# An antibody Fv against a MarR-type helix-turn-helix protein

The starting design was an antibody Fv, with a heavy chain (HC) and a light chain (LC), set against a largely helical surface of an HTH marR-type domain-containing protein. All structures and binding outcomes here are predictions, with no measurements behind them.

Target: MALRRTGDLVIHEIDAGLSDFAVNFLQLSMLVAIASGRAHSPAGIAQKLDVDRAVVTRALDKLEANHFVQRRRSVDDRRNVLVSLTEPGAISFNKLCNVASAILRARLGKVPSGECEHLQCLLALVRGVSNV

Starting design: VH: EVQLVQSGPELKKPGASVKVSCKASGYTLTGLEINWVRQAPGQGLEWMGWIETSDSETTYADDFKGRFVFSLDTSVSTAYLQISSLKAEDTAVYYCERRTGTSNWGQGTLVTVSS VL: DIQVTQSPSSLSASVGDRVTITCITSTDEDSDLNWYQQKPGKVPKLLISGNTRLQPGVPSRFSGSGSGTDFTLTISSLQPEDVATYYCLQPSRYVYTFGQGTKVEIK

Co-folded model of the target and the binder:
């Protein structure tokens, strides 16, 4: 309840802070999973973020159109799609992470120290990614 | 708890229009998409389409292209379904659903179209 | 047109019975299937996402299985509170498709 409201506020602020990059919170979460090596395929991303595969595929379409990612079919199994950052995508991703980190630091500084670890767990849950 | 609170039941004549609202109560309307789902009396669920909350991009199922329009007003955390040129077969409960890592449904809005 | 055929359309079983509901899809491109429960007079509730991923708070007697075009929801031991209509949903890139529903009753 209160934690969900805080998570929604953080998502809203991240979306606003990233609007100039044409990237939203879901797309940032996907880029984090790809860049960290935790997911390499649409199915892997969907599993890590606990969202429908179709949602991931549509978000990847937008990220690819904006030159953040590239998709290639595996030479061993053409049903397997591999996802990676492009070189321009990696540069832009670092800027996005700096913006998102600044927003998160501002919010953590308003939370008593005993609650900071709780807020971290909430933000990880709200992002739909594993605890990394 | 996250609540999607929909507008109340509507009784309309054929040919009229209706606008169903779906408000995120106490929270910012955020997330991946707002889905709209129809359920005619005694029938199953039909997916109508979605609107993406970040850019208002819409997708409609084939049977719902034309008279059905999704929109957002993020300043009041509300999604809308507008149905124009109402027909008797539009009589149904209309649900909004916010899909994130979990699934949250509005309580449904009964629209009755009767001469 | 993507089609999802759910069977049976209804079933009646005793408390404690194993119940199986099947969805067959017209394409295997997306082998991702969600299962919903709608109790009488209630809004639908997501039970299983991604074919097999049980949602929080859903009893462990519910399980999902299958791949390709054939998918199954199983209730290992039917309980009185499981009386409901169950729907599968196949999400694809631009079209989500519900199965026709399976009404489960206690005899």

Numbering runs sequentially along each chain, without an antibody scheme. Binder residues carry HC or LC; all others belong to the target.

The starting interface was rich in paired charges. HC E33 formed a salt bridge with target R58, against which HC W50 and LC Y94 also lay, while HC E52, HC D55 and HC E57 gathered around K62. On the target's acidic loop, HC R99 paired with D52 and LC R53 with D50. LC R93 reached D61, and HC CDR1 rested against the helix near the target's N-terminus.

## The acidic loop and its surroundings

Consider HC L32I/S54F with LC P91R. Relative to the starting design, the first incumbent, predicted affinity was sharply lowered. HC L32 had rested on target L26 and V55, HC S54 had hydrogen-bonded to N24, and LC P91 had lain against D52. The variant could not be placed reliably, so its contacts were unknown. Crowding by phenylalanine or arginine was plausible, but no change could be singled out.

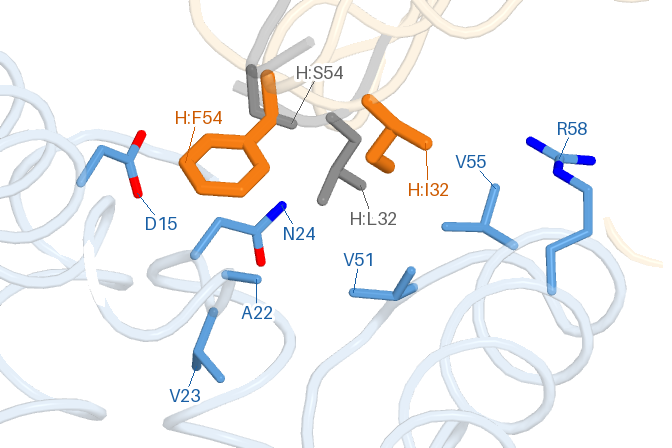
HC S54F and HC L32I near target N24, V51 and V55, with old side chains gray, new ones orange and target residues blue. Dashes in these pictures mark polar contacts in a single prediction; a bond that most other predictions lack is treated as absent in the text.

Computed against the incumbent, HC G101L with LC R53L came out strongly negative for binding. HC G101 had grazed target D50, and LC R53 had formed a salt bridge with it. No dependable pose emerged. Putting leucines beside a carboxylate while removing its charge partner was probably costly, though the loop may also have needed glycine's flexibility.

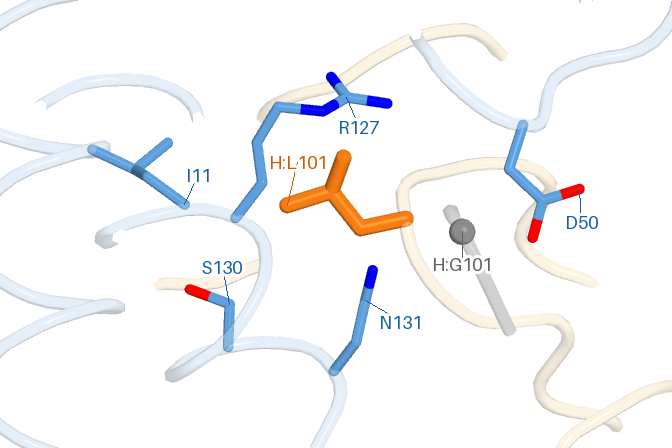
HC G101L, with target I11, D50, R127, S130 and N131.

HC T100N with LC P91L was evaluated next, and the prediction was favorable. HC N100 kept the threonine's light touch on target D50 but not on V51, and LC L91 lay against D52 as proline had. The pose shifted, bringing backbone hydrogen bonds from HC G101 to D50 and from LC D30 to target R53. These may have outweighed the costs: HC E33 approached the like-charged D52, HC CDR1 lost packing on R5 and L26, and LC D32 lost its hydrogen bond to the target's backbone. Both changes were carried forward.

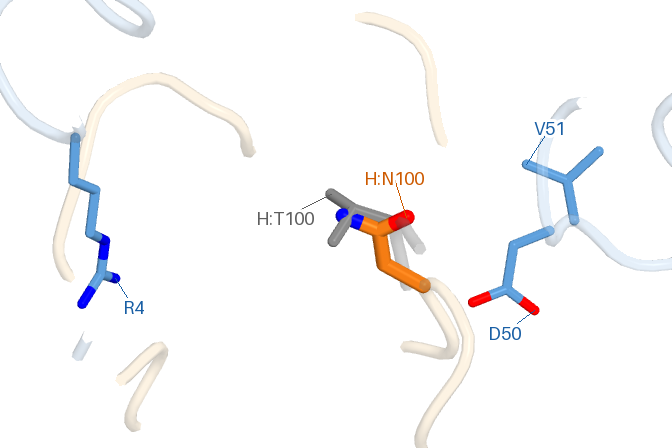
HC T100N, with target R4, D50 and V51.

The complex bearing HC T28K/S54E was predicted to be looser than the incumbent's. HC T28 had brushed target D8, but lysine found no lasting partner. HC E54 preserved serine's hydrogen bond and packing with N24. Elsewhere, HC L32 gained packing and HC E52 bridged to R58, while LC D30 lost its backbone bond to target R53. These mixed contacts did not clearly explain the decline.

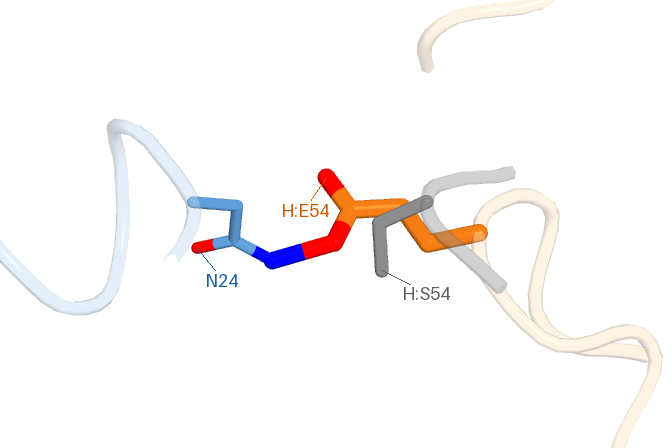
HC S54E beside target N24.

## The light chain at target D52 to T57

HC L32F with LC D30L/S92R seemed, in the model, to help binding. LC L30 kept the backbone hydrogen bond to target R53 and added packing against A54 and T57, small side chains that offer leucine some nonpolar surface. HC F32 made no stable contact where leucine had grazed V51 and V55, and LC R92, like serine, only brushed A54. LC D32 traded a salt bridge with target R53 for a bond to its backbone, and LC Y94 lost its hydrogen bond to D61. The new packing offered a plausible explanation, though no change was isolated. This variant became the incumbent.

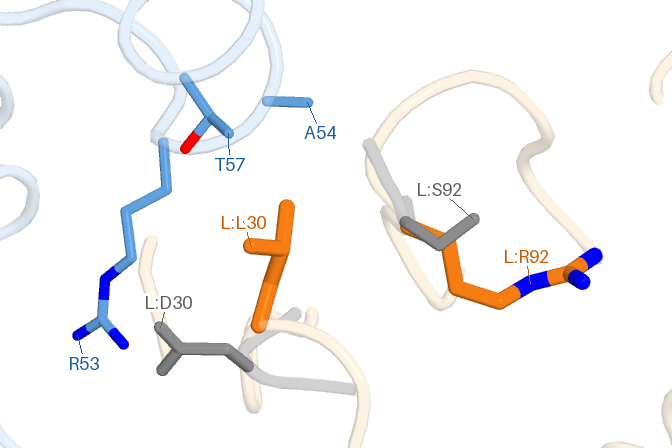
LC D30L/S92R, with target R53, A54 and T57.

As a result of LC T52D/L91S/R92G, much predicted affinity was lost. LC position 52 had no lasting contact either way, and LC position 92 still only skimmed target A54. Serine at LC 91 gave up leucine's packing on target D52, and LC L30 lost its backbone bond to target R53. A smaller, more flexible LC CDR3 may have supported this patch less well.

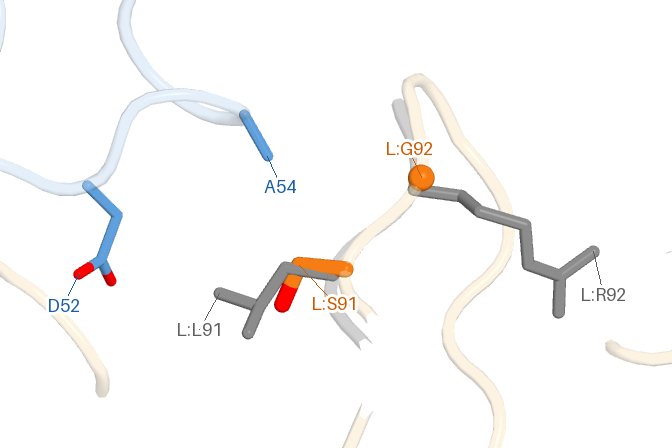
LC L91S/R92G, with target D52 and A54.

## The heavy chain around target R58

Consider HC E33F/S54Y with LC Y96E: modelled affinity fell far below the incumbent's. HC E33 had paired with target R58, LC Y96 had hydrogen-bonded to that arginine and rested on A54, and HC S54 had lightly touched N24. The variant had no trustworthy pose. Disruption around R58 was a reasonable inference, but the changes could not be separated.

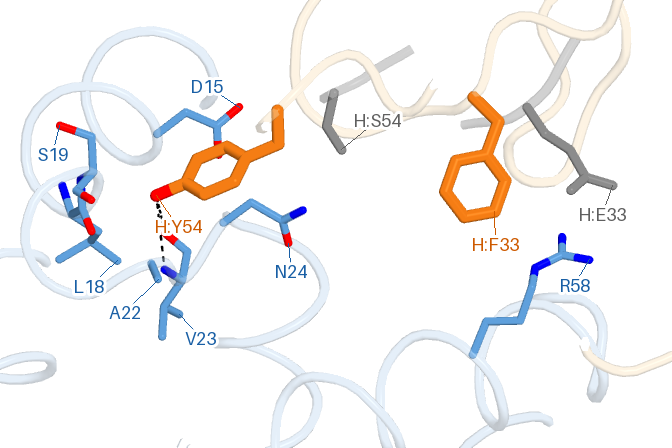
HC E33F/S54Y, with target residues including A22, N24 and R58.

Computed on its own against the incumbent, HC E33I was strongly negative for binding. Again no reliable pose was found. Isoleucine would have relieved repulsion from target D52, but it could not replace the salt bridge to R58. This single change suggested that the glutamate's pairing was worth much more than its awkward neighbor cost.

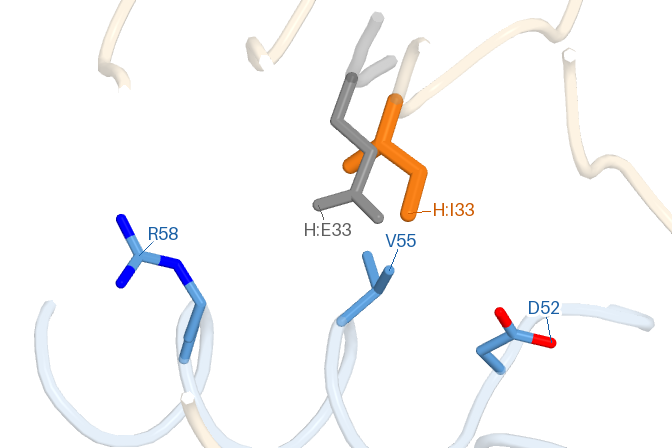
HC E33I, with target D52, V55 and R58.

HC E33A/R99L was evaluated, and the computed call was strongly unfavorable. The salt bridges from HC E33 to target R58 and from HC R99 to D52 gave way to glancing contacts. HC G101 also lost its backbone bond to D50. HC E52 picked up R58, apparently without making up for the charge partners removed.

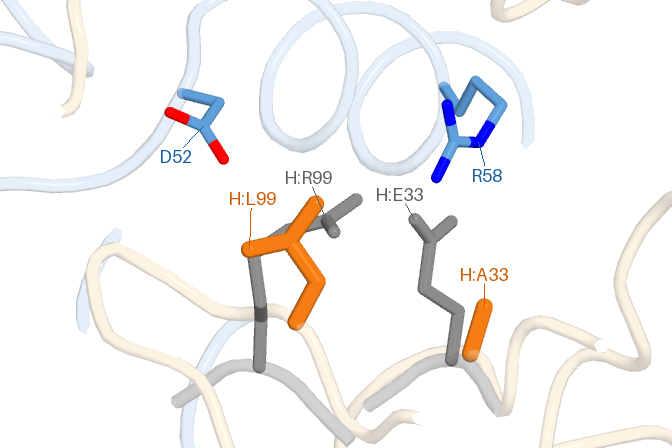
HC E33A/R99L near target D52 and R58, with the old binder laid onto the new pose.

The complex bearing HC T53V was predicted to be about as tight as the incumbent's, and the change was not kept. Neither side chain held a contact with the target, so exchanging a hydroxyl for a methyl group plausibly mattered little. The bond from HC G101 to D50 disappeared here too, suggesting that it was dispensable by itself.

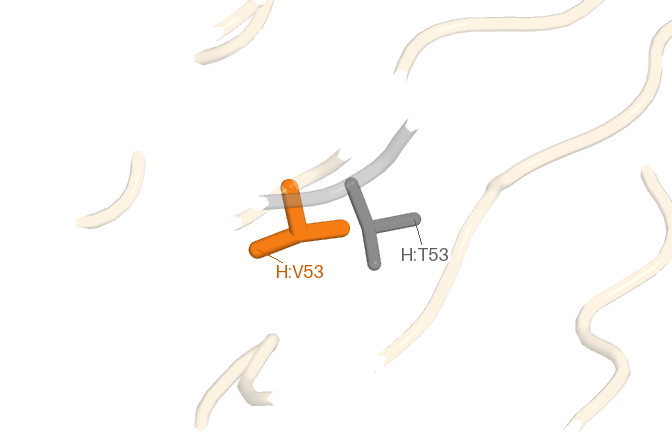
HC T53V, with no target residue close enough to be drawn.

## HC CDR1 and the neighboring charges

HC Y27W seemed not to matter for predicted binding. Tyrosine had lain against target D8, and the larger tryptophan spread across D8, L9 and H12. The contacts did not explain why this wider coverage of the helix brought no benefit. The incumbent kept its tyrosine.

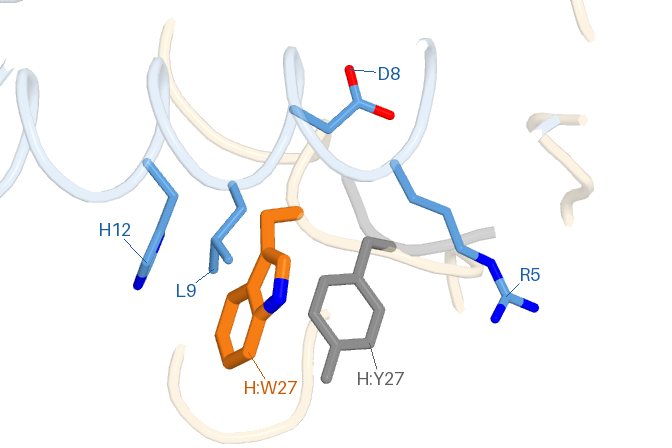
HC Y27W, with target R5, D8, L9 and H12.

With HC T30N/E33V and LC R53K, a large share of computed affinity was lost. HC position 30 touched the target only lightly before and after, and LC K53 preserved the salt bridge to D50, though without arginine's packing. HC V33 merely grazed V55 and R58. LC Y96 also lost its hydrogen bond to R58, and LC L30 lost its backbone bond to target R53 and its packing on A54. Despite new HC CDR1 packing, the result matched those of the other variants lacking HC E33.

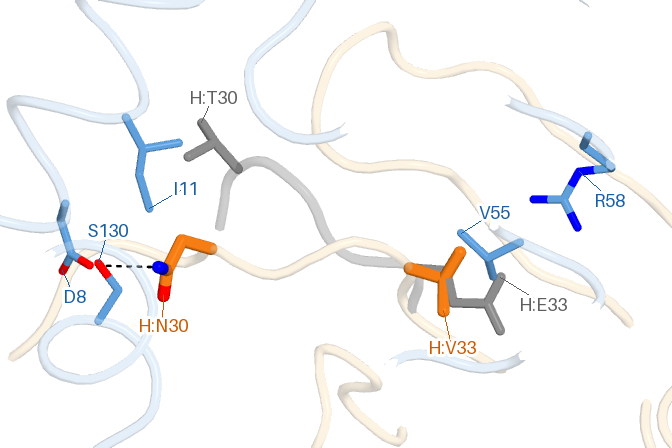
HC T30N/E33V near target D8, I11, V55 and R58, with the old binder laid onto the new pose.

Consider HC G31T/R99I with LC Y94H. Predicted affinity was greatly lowered relative to the incumbent. HC T31 brushed target I11, N24 and nearby residues where glycine had made no stable contact. HC I99 could not maintain the salt bridge to D52, and LC H94 gave up tyrosine's packing on R58 for a faint touch on D61. LC L30 also lost its backbone bond. Any of these losses could have contributed, so the role of HC R99 remained an inference.

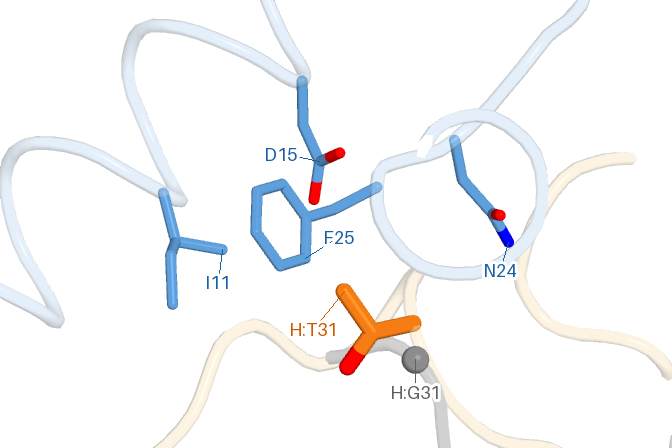
HC G31T, with target I11, D15, N24 and F25.

## Along the target helices

Computed against the incumbent, HC W50D was markedly negative for binding. Tryptophan had packed against target R58, whereas aspartate scarcely reached it. HC E52 gained a salt bridge to R58, and LC L30 slipped off A54. An acid might seem a natural partner for arginine, but this position appeared to need the broad surface that the ring supplied.

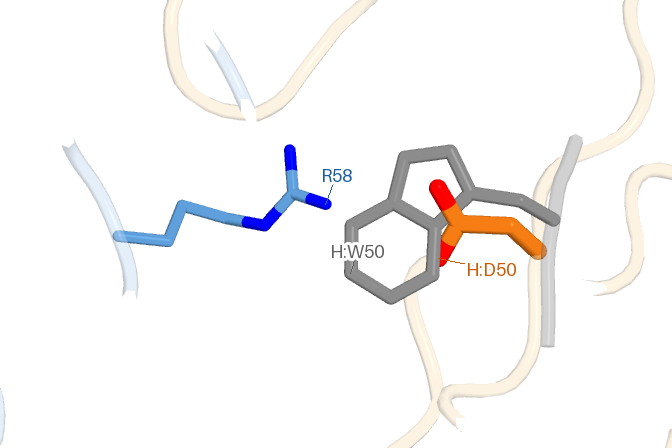
HC W50D beside target R58.

HC Y27A with LC D32G/R92Y was assessed, and the prediction was heavily unfavorable. HC Y27 had rested on target D8, LC D32 had packed against target R53 and hydrogen-bonded to its backbone, and LC R92 had skimmed A54. The variant's placement was too uncertain to interpret. Trimming contacting side chains from both chains may have been responsible, though the added tyrosine could not be excluded.

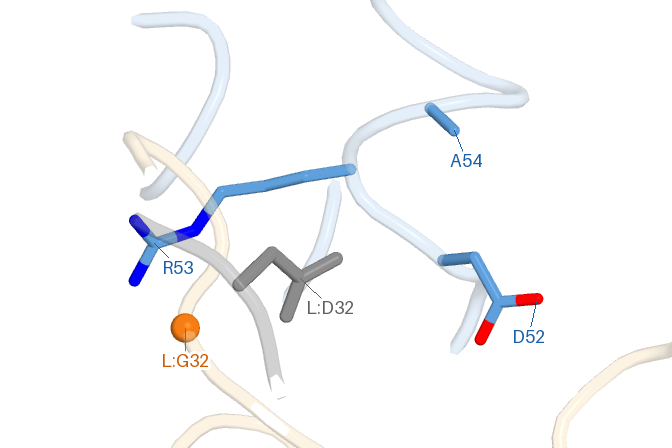
LC D32G near target D52, R53 and A54, with the variant laid onto the earlier design's pose.

The modelled complex bearing HC D55S was likely no different in strength from the incumbent's, which stayed in place. A salt bridge to target K62 dwindled to a slight touch, while HC F32 gained packing on L26. The nearby HC E52 and HC E57 probably left the lysine with enough acidic partners.

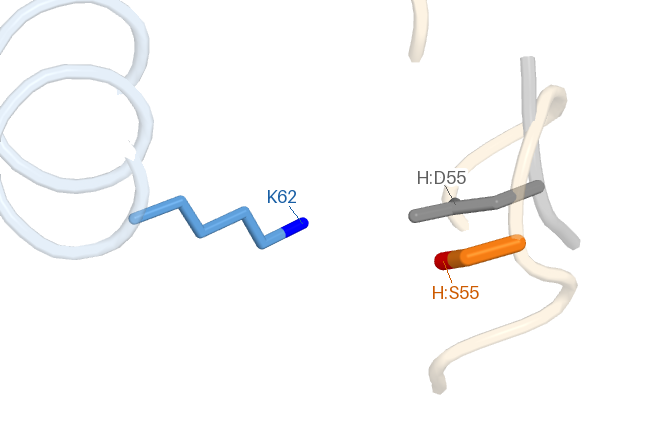
HC D55S beside target K62.

HC T28F seemed, by prediction, to help binding, and it was carried forward. Neither threonine nor phenylalanine made a persistent target contact. The gains came from its neighbors: HC Y27 settled against H12, and HC T30 packed against and hydrogen-bonded to D15. Phenylalanine may have altered how HC CDR1 sat along the helix, an indirect effect that its own contacts could not establish.

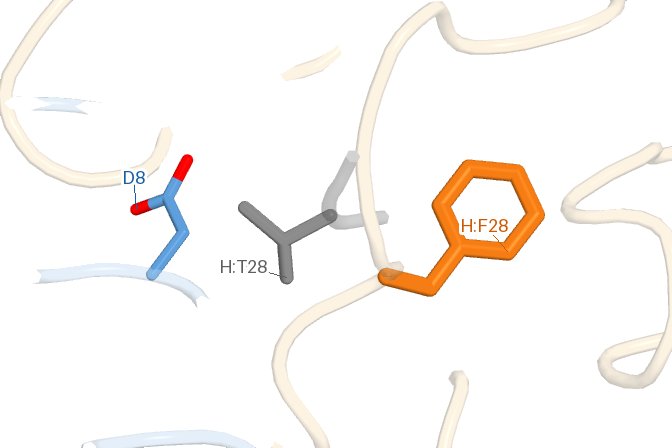
HC T28F, with target D8.

## What this target wants from a binder

The best design overall carried HC T28F/L32F/T100N and LC D30L/P91L/S92R. It was predicted to bind far better than the starting design, with a confidently modelled interface.

Final design: VH: EVQLVQSGPELKKPGASVKVSCKASGYFLTGFEINWVRQAPGQGLEWMGWIETSDSETTYADDFKGRFVFSLDTSVSTAYLQISSLKAEDTAVYYCERRNGTSNWGQGTLVTVSS VL: DIQVTQSPSSLSASVGDRVTITCITSTDELSDLNWYQQKPGKVPKLLISGNTRLQPGVPSRFSGSGSGTDFTLTISSLQPEDVATYYCLQLRRYVYTFGQGTKVEIK

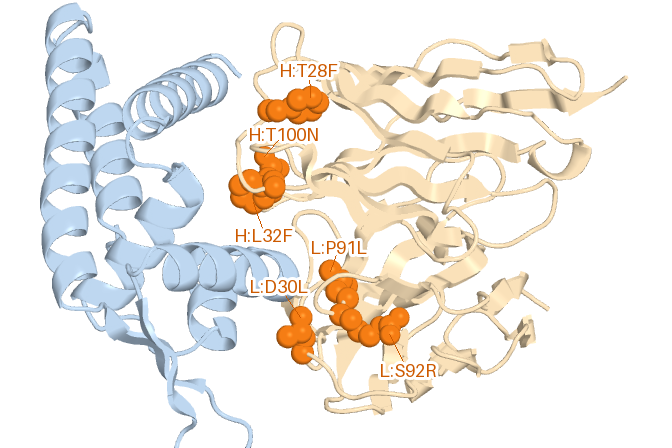
The whole final complex, with the target pale blue, the binder pale orange and side chains that differ from the start as orange spheres.

The predictions most clearly favored giving target R58 both an acid, HC E33, and a broad aromatic face, HC W50; replacing either alone was very costly. LC Y94 and LC Y96 completed that setting. At the acidic loop, they favored positive partners, HC R99 for D52 and LC R53 for D50, although that evidence came from combined changes.

Around these charges, the favored designs had leucine at LC 30 and LC 91, packing along target D52 to A54, with LC D32 bonded to the target's backbone. On the N-terminal helix, either tyrosine or tryptophan served at HC 27, and phenylalanine was preferred at HC 28. Acids surrounded target K62, but HC D55 could be spared.

The predictions argued against exchanging the charge partners of target R58, D52 and D50 for nonpolar residues, shrinking the side chains packed around them, or assuming that broader contact alone would strengthen binding.